# Substitutions in a Minibinder for a Colletotrichum Inhibitor I9 Domain-Containing Protein

The target is an inhibitor I9 domain-containing protein from Colletotrichum, or possibly one domain of it.

Target sequence: MGSPSGTLRPRASSNFMGLRATGFPPSMTPQEKHLFCDRVNSATTRISSTMAASETPEGYIFVVYFHKTAAADALALLRAADIRVRGHEIQFSWH

Starting binder sequence: SDEPLRALAKKFSEPSFAVVWVRRNAKYQSKRTLLSMIRELLREFFSEEETEEIIEKIEKALQ

Predicted complex (target, then binder):
């Protein structure tokens, strides 16, 4: 067994993995943000529902999945889905 | 930084927000799956007791 003997580790690591969505046009409306989140959910529904993030001060949208494997699968699906907002191609990357 | 995740957990700790999210997402996943996702998010920032208390409130509001 390779495990450390009996030592409890702090809960430092998380199963949550974030993706970053960028490339949005300026001045996103609340409706456009909701539609974006619906599009993300639709593209990734066979994996899990998206816990789509609040906006960040840096102007990207944080998208959260609860497993590394779910996040990796979601990233591939989202890149293939070619999601656009007002014609702007939305790019997805690891957070 | 875990600030976006923490902010999301704070939102989901409010039963009124969580209930709306569950109802909106019921067409994609079962209620059990959606509650499990909320539980896992809350566990990152809240105690086990706090998490289950919040989940219980959400479950009651969904009935």
């Amino acid at each position: 067994m390779g495990s450390p003997s009996g030592t409890l580790r702090p809960r430092a690591s998380s199963n949550f993995m974030g993706l970053r969505a960028t490339g949005f046009p300026p001045s996103m409306t609340p409706q456009e943000k909701h539609l974006f989140c619906d599009r993300v959910n639709s593209a990734t529904t066979r994996i899990s529902s998206t816990m789509a993030a609040s906006e960040t001060p840096e102007g990207y949208i944080f998208v959260v999945y609860f497993h590394k494997t779910a996040a990796a699968d979601a990233l591939a699906l989202l890149r293939a889905a070619d999601i656009r907002v007002r014609g702007h191609e939305i790019q997805f990357s690891w957070h | 930084s875990d600030e976006p995740l923490r902010a999301l957990a704070k939102k989901f700790s409010e039963p009124s927000f969580a209930v709306v999210w569950v109802r909106r997402n019921a067409k994609y996943q079962s209620k059990r799956t959606l509650l499990s996702m909320i539980r896992e998010l809350l566990r990152e920032f809240f105690s086990e007791e706090e998490t289950e208390e919040i989940i219980e409130k959400i479950e009651k509001a969904l009935q």

All structures and outcomes below are computed predictions that have not been verified by measurement.

## Round 1: W21Q and E40Y

The main point about W21Q in binder helix 2 and E40Y in helix 3 is that together they are predicted to weaken the interaction. The starting design remains the reference, meaning the best design so far, on which each new variant is built.

The pair trades a large aromatic group for an amide, and an acid for a phenol. Neither design can be placed reliably on the target, so contacts cannot explain the loss.

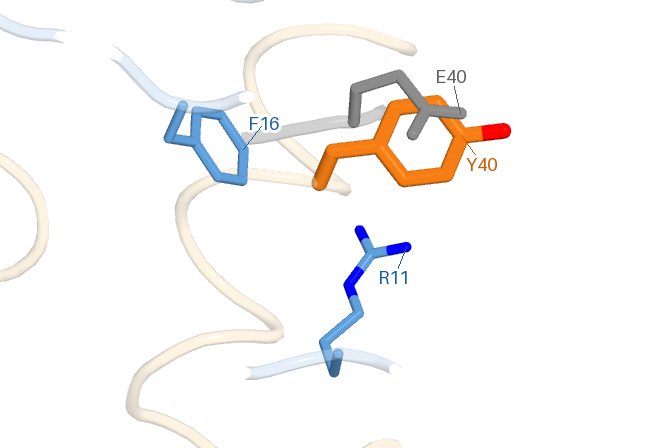
Binder substitution E40Y with target Arg11 and Phe16, showing the old side chain in gray, the new one in orange and target residues in blue. The close-ups each come from a single predicted structure, whose polar contacts are dashed; the discussion ignores those that don't recur across predictions.

## Round 2: L5K and Y28L

Combining L5K in helix 1 with Y28L in helix 2 hurts predicted binding, and both are discarded. Binder position 5 gains a positive charge, while position 28 loses its ring and hydroxyl. The binding geometry is still uncertain, and either substitution could be responsible.

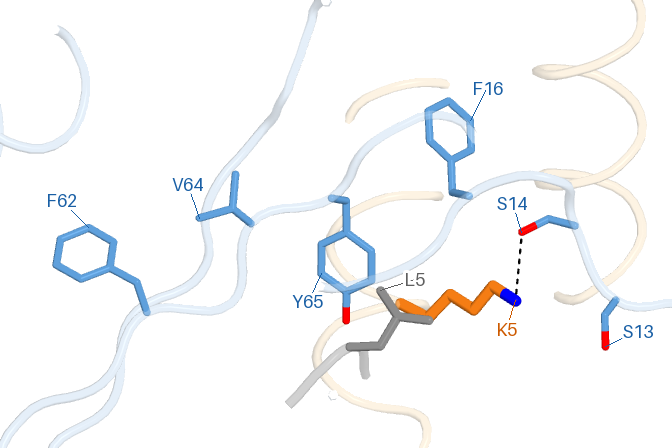
Binder substitution L5K with target residues including Phe16, Phe62 and Val64.

## Round 3: L8Y and E40L

L8Y in helix 1 and E40L in helix 3 are jointly classed as reducing computed affinity, so the reference stands. One puts a bulkier aromatic group in place of leucine, and the other removes a negative charge. No dependable complex emerges to show which matters.

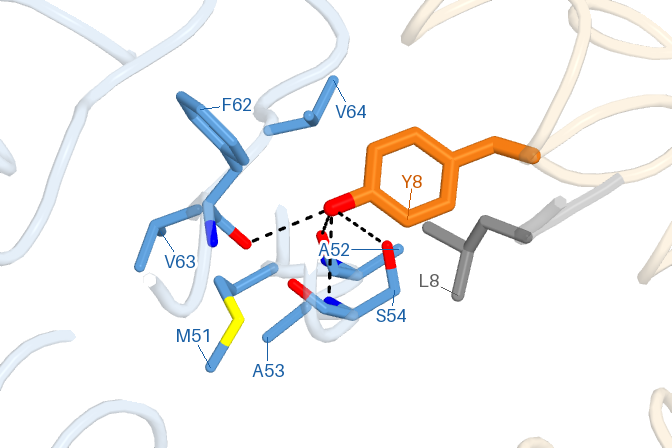
Binder substitution L8Y with target residues including Met51, Ala52, Ala53 and Ser54.

## Round 4: Q29N

Set against the reference, Q29N, in the loop after helix 2, comes out equivalent in predicted binding and is not kept. The side chain retains its amide but is one carbon shorter. Binder Asn29 forms a hydrogen bond to target Ser49, whereas the placement of Gln29 is uncertain. A plausible hydrogen bond therefore need not signal an improvement.

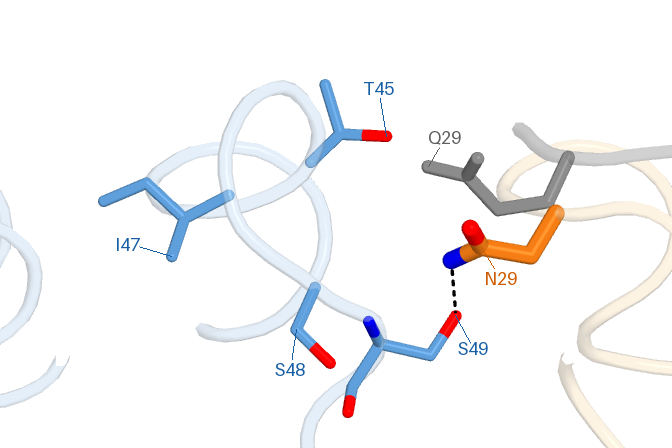
Binder substitution Q29N with target Thr45, Ile47, Ser48 and Ser49.

## Round 5: L34P and I38V

The variant with L34P and I38V, both in helix 3, is expected to bind about as well as the reference, which is retained. Neither new residue keeps a consistent contact with the target. Proline usually disrupts a helix, but it may be tolerated here because it lies toward the beginning of one.

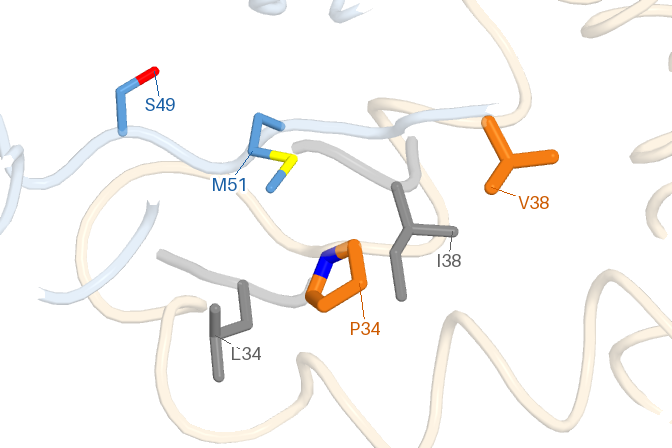
Binder substitutions L34P and I38V with target Ser49 and Met51.

## Round 6: L41Q and R43Y

The binder bearing L41Q and R43Y in helix 3 underperforms the reference in the predictions and is set aside. Making Leu41 polar could cost hydrophobic packing, and replacing Arg43 removes a charge. With the binder's orientation unresolved, neither explanation can be checked.

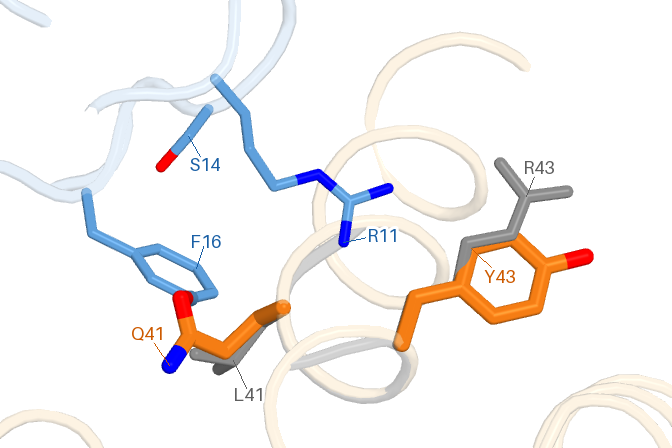
Substitutions L41Q and R43Y with target Arg11, Ser14 and Phe16, the old binder superimposed on the new pose.

## Round 7: E40G

What matters about E40G in helix 3 is that it leaves the predicted interaction essentially unchanged, so the reference keeps Glu40. Neither version gives trustworthy contacts. Since the whole side chain can go without evident cost, the glutamate probably contributes little to the starting design.

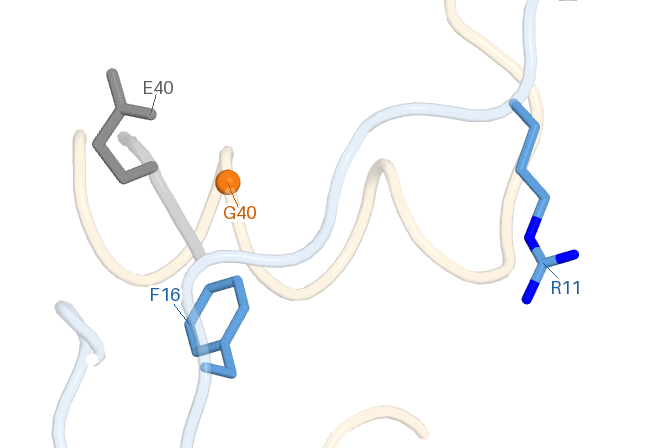
Binder substitution E40G with target Arg11 and Phe16.

## Round 8: W21V

The W21V substitution in helix 2 hurts predicted binding and is dropped. Valine, like the glutamine tried in round 1, is much smaller than tryptophan. The broad indole ring may be needed for packing, although the uncertain complex leaves open whether that packing is against the target or within the binder.

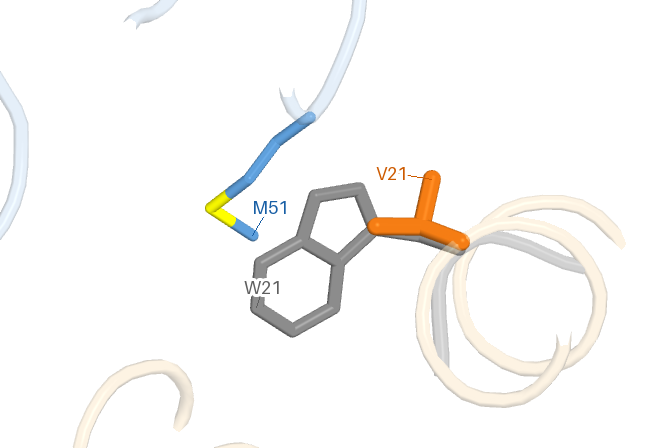
Substitution W21V with target Met51, the old binder superimposed on the new pose.

## Round 9: Q29E and L41V

Q29E in the loop and L41V in helix 3 together count as affinity-reducing in the model, and neither is adopted. The first adds a negative charge, and the second introduces a smaller residue less suited to a helix. Both pairs that remove binder Leu41 have fared poorly, which hints at a role for it, but there are no reliable contacts to confirm one.

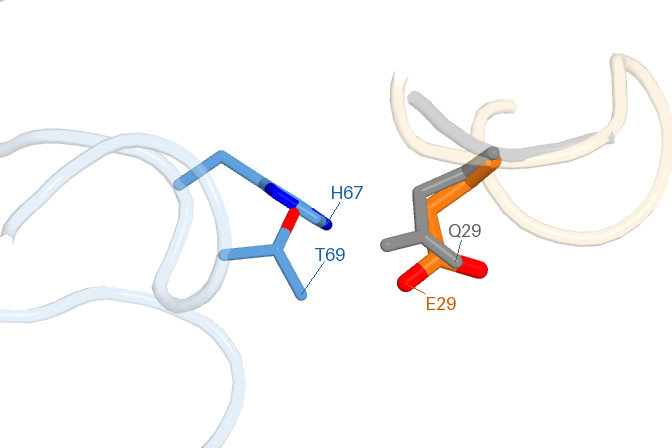
Substitution Q29E with target His67 and Thr69, the old binder superimposed on the new pose.

## Round 10: Y28I and E40A

Compared with the reference, Y28I in helix 2 plus E40A in helix 3 gives equivalent computed binding, and the starting sequence stays. The binder still has no well-defined position on the target. In this setting, neither its Tyr28 ring nor its Glu40 charge appears essential, unless the two effects cancel.

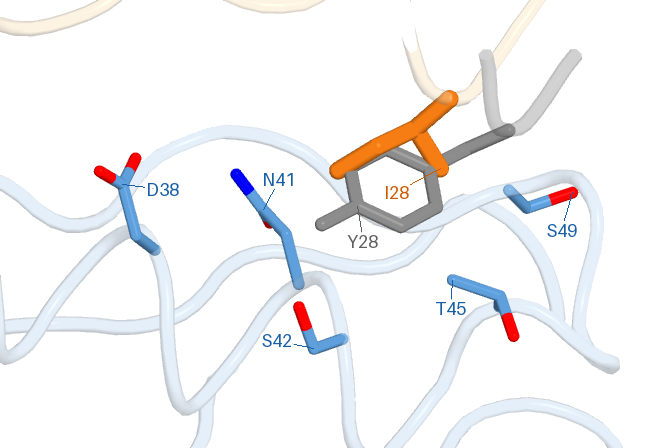
Binder substitution Y28I with target residues including Asp38, Asn41 and Ser42.

## Round 11: L5F

Relative to the reference, the variant with L5F in helix 1 is predicted to be the stronger binder. It becomes the new reference.

The binder now takes up a defined position, with Phe5 resting against target Arg11, Phe16 and Met17. A phenyl ring offers a broader, flatter surface than leucine, well suited to aromatic and methionine neighbors and to the hydrocarbon stem of arginine. It plausibly anchors helix 1, and as the only substitution it can be credited with the gain.

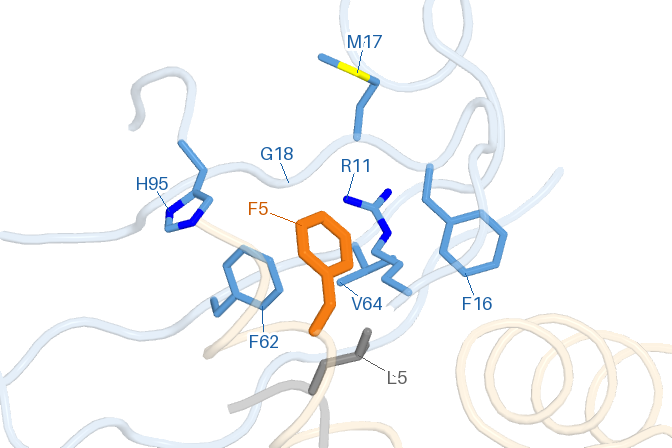
Binder substitution L5F with target residues including Arg11, Phe16, Met17, Phe62 and Val64.

## Round 12: E40Y and L41M

The binder carrying E40Y and L41M in helix 3 falls short of the new reference in predicted binding and is rejected. In the reference, binder Glu40 lies against target Phe16, and binder Leu41 touches both Phe16 and Met51. The variant loses its defined placement. A bulky tyrosine or a more flexible methionine might disturb this patch, but their effects cannot be separated.

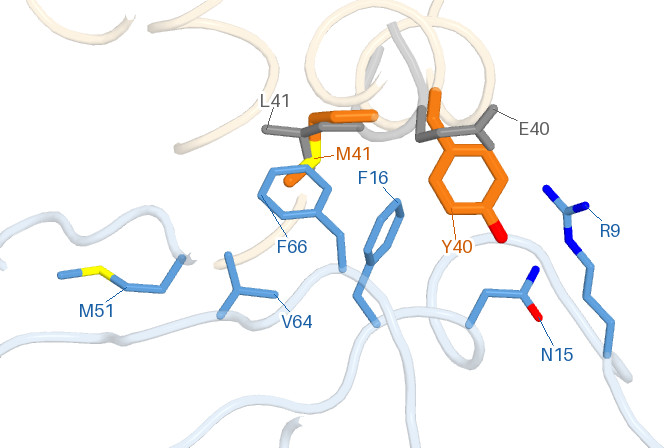
Binder substitutions E40Y and L41M with target residues including Phe16, Met51 and Phe66.

## Round 13: K27R

The point to note about K27R in helix 2 is that it weakens the modelled interaction, so Lys27 stays. This binder lysine forms a salt bridge with target Asp38, whereas the arginine variant has no dependable binding geometry. Because both residues are positive, the loss suggests that the length or shape of the charged side chain matters too.

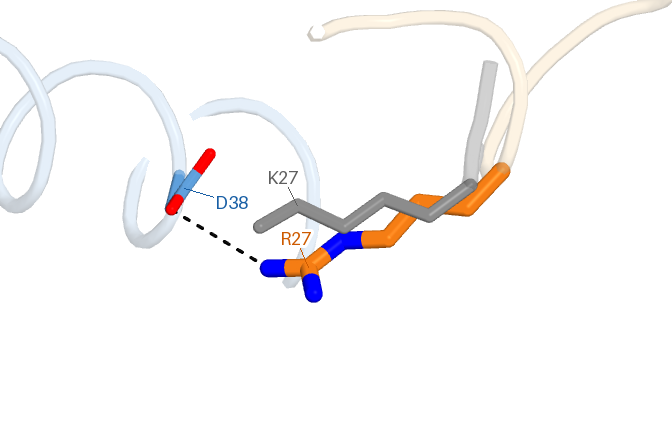
Binder substitution K27R with target Asp38.

## Round 14: F12I

The F12I substitution in helix 1 hurts predicted binding severely and is discarded. Binder Phe12 sits against target Met51 in the reference, a favorable pairing of an aromatic ring with a sulfur-containing side chain. With isoleucine, the complex becomes uncertain. Hydrophobicity alone seems insufficient here, and the ring's reach or flat face is probably required.

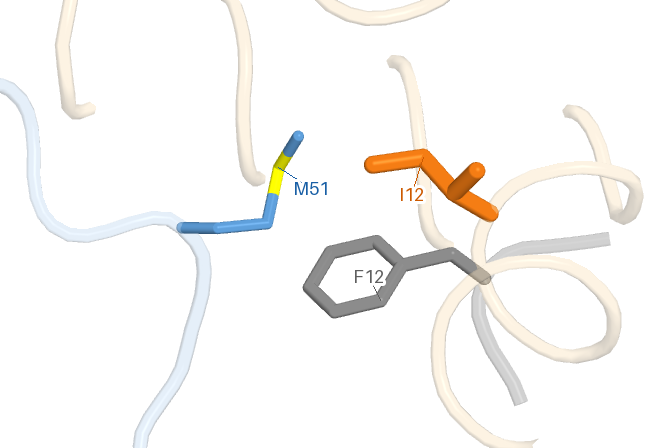
Binder substitution F12I with target Met51.

## Round 15: L8F

L8F in helix 1 is classed as lowering predicted affinity, and the reference is unchanged. Binder Leu8 contacts target Met51 and Ala53, but the Phe8 variant cannot be positioned with confidence. Together with the tyrosine in round 3, this suggests that an aromatic ring fits poorly against this stretch of target strand, even though the same exchange helps at position 5.

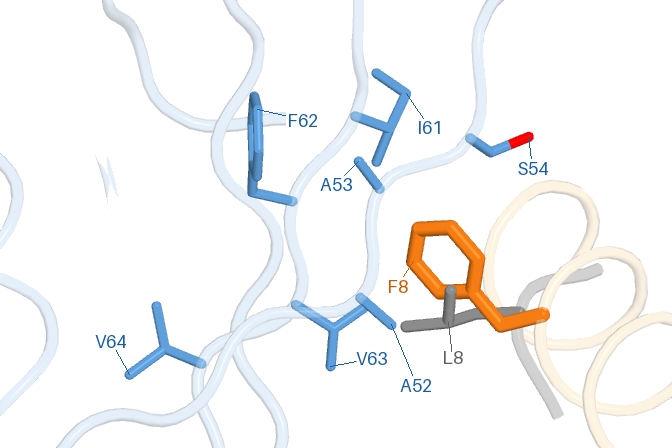
Binder substitution L8F with target residues including Ala52, Ala53, Ser54 and Phe62.

## Round 16: L8I and M37F

Set against the reference, L8I in helix 1 with M37F in helix 3 comes out far better in predicted binding. Both join Phe5 in the new reference.

Where binder Leu8 touches target Met51 and Ala53, Ile8 lies along Ala52, Ala53 and Ser54. Its compact, branched shape may suit these small strand residues. Where binder Met37 touches target Ser49 and Met51, Phe37 reaches Phe16, Thr50, Met51, Ala52 and Phe66, apparently bridging a largely hydrophobic patch with its ring.

Other contacts shift too. Binder Phe12 moves from target Met51 to Ala52, and binder Trp21 exchanges Met51 for Thr50. Binder Ser1 gains a backbone hydrogen bond to target His95, while binder Tyr28 stops packing against target Asp38. The gain belongs to the pair, since neither substitution is tested alone.

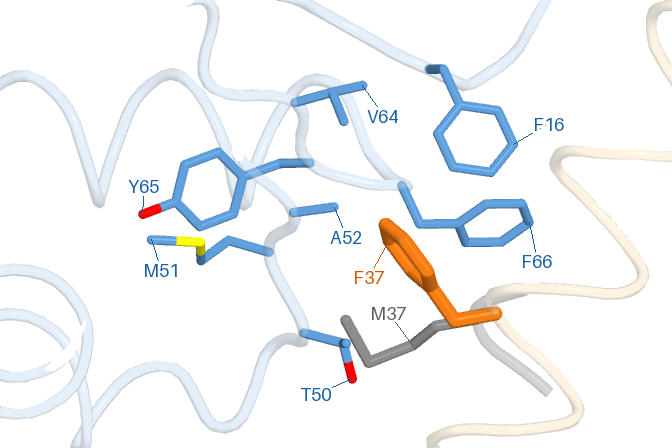
Binder substitution M37F with target residues including Phe16, Thr50, Met51, Ala52 and Phe66.

## Round 17: F46Y

The variant with F46Y, in the loop after helix 3, is expected to bind about as well as the reference and is not carried forward. Binder Phe46 rests on target Leu8, whereas the more polar Tyr46 makes no persistent contact. This hydrophobic contact therefore seems to contribute little.

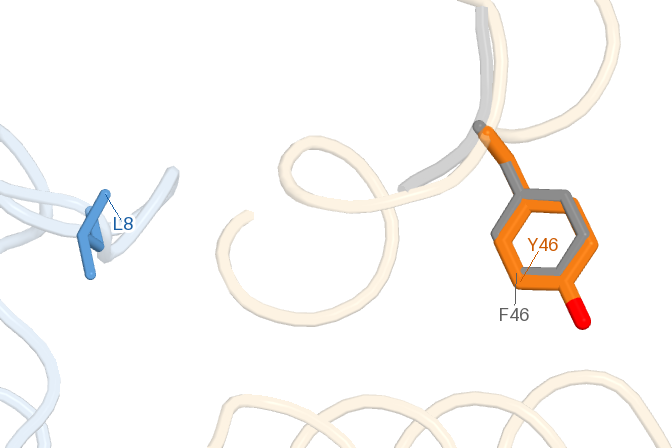
Binder substitution F46Y with target Leu8.

## Round 18: F5W and Y28T

The binder bearing F5W in helix 1 and Y28T in helix 2 performs far below the reference in the predictions, and both substitutions are rejected.

Binder Trp5 touches the same target residues as Phe5: Arg11, Phe16, Met17, Gly18, Phe62 and Val64. The short Thr28, however, loses the tyrosine's hydrogen bond to target Asp38 and its packing against Asn41. Binder Lys27 also loses its salt bridge to Asp38, and binder Asp2 loses both its salt bridge and its packing with target Arg11.

Threonine may loosen the hold on the target helix, a role not evident in the poorly defined complex of round 10. The larger tryptophan may also disturb the surroundings of Arg11, so neither can take the blame alone.

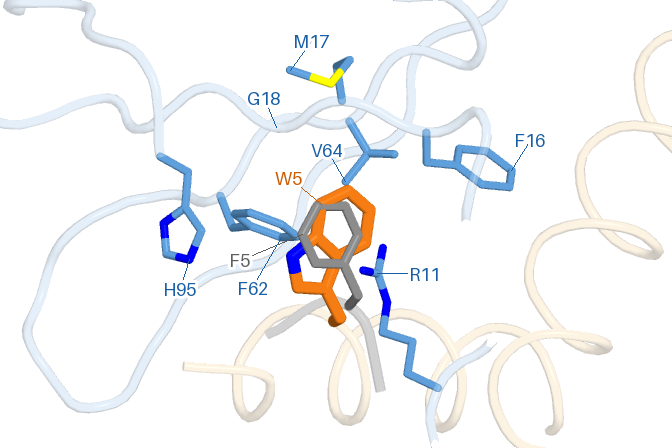
Binder substitution F5W with target residues including Arg11, Phe16, Phe62 and Val64.

## What the target wants from a binder

The best design is that of round 16, which carries L5F, L8I and M37F. It has a confidently modelled interface and is predicted to bind far better than the starting design.

Final binder sequence: SDEPFRAIAKKFSEPSFAVVWVRRNAKYQSKRTLLSFIRELLREFFSEEETEEIIEKIEKALQ

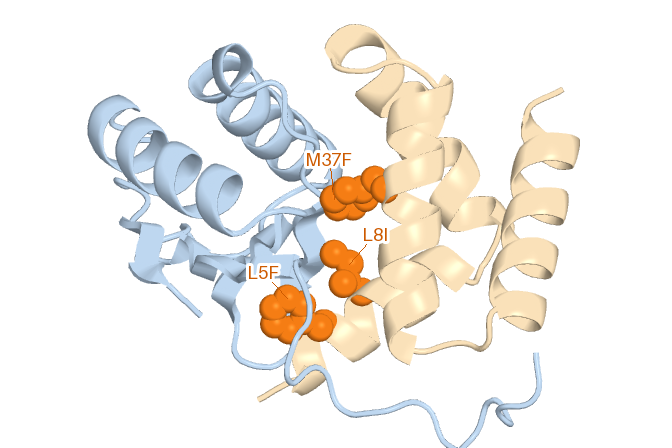
The whole final complex, with the target in pale blue, the binder in pale orange and side chains that differ from the start as orange spheres.

The predictions favor a hydrophobic center with closely matched shapes. Phenylalanine suits binder position 5, against target Phe16, Met17, Phe62 and Val64. Isoleucine at 8 and phenylalanine at 37 are favored as a pair, covering the target from Thr50 to Ser54 and reaching Phe16 and Phe66. Aromatic residues are preferred at binder positions 12 and 21, beside target Ala52. Leucine at 41, against target Phe16, looks worth keeping, although it is only ever replaced alongside another residue.

Polar contacts surround this center. Binder Lys27 and Tyr28 engage target Asp38, with lysine preferred to arginine. The model also pairs binder Asp2 and Glu44 with target Arg11, and binder Arg24 with target His34, although no round varies these positions.

The predictions disfavor aromatic rings at position 8 and smaller aliphatic residues at 12 and 21. They also weigh against combining tryptophan at 5 with threonine at 28, which keeps the central contacts of position 5 but gives up polar contacts with target Arg11 and Asp38.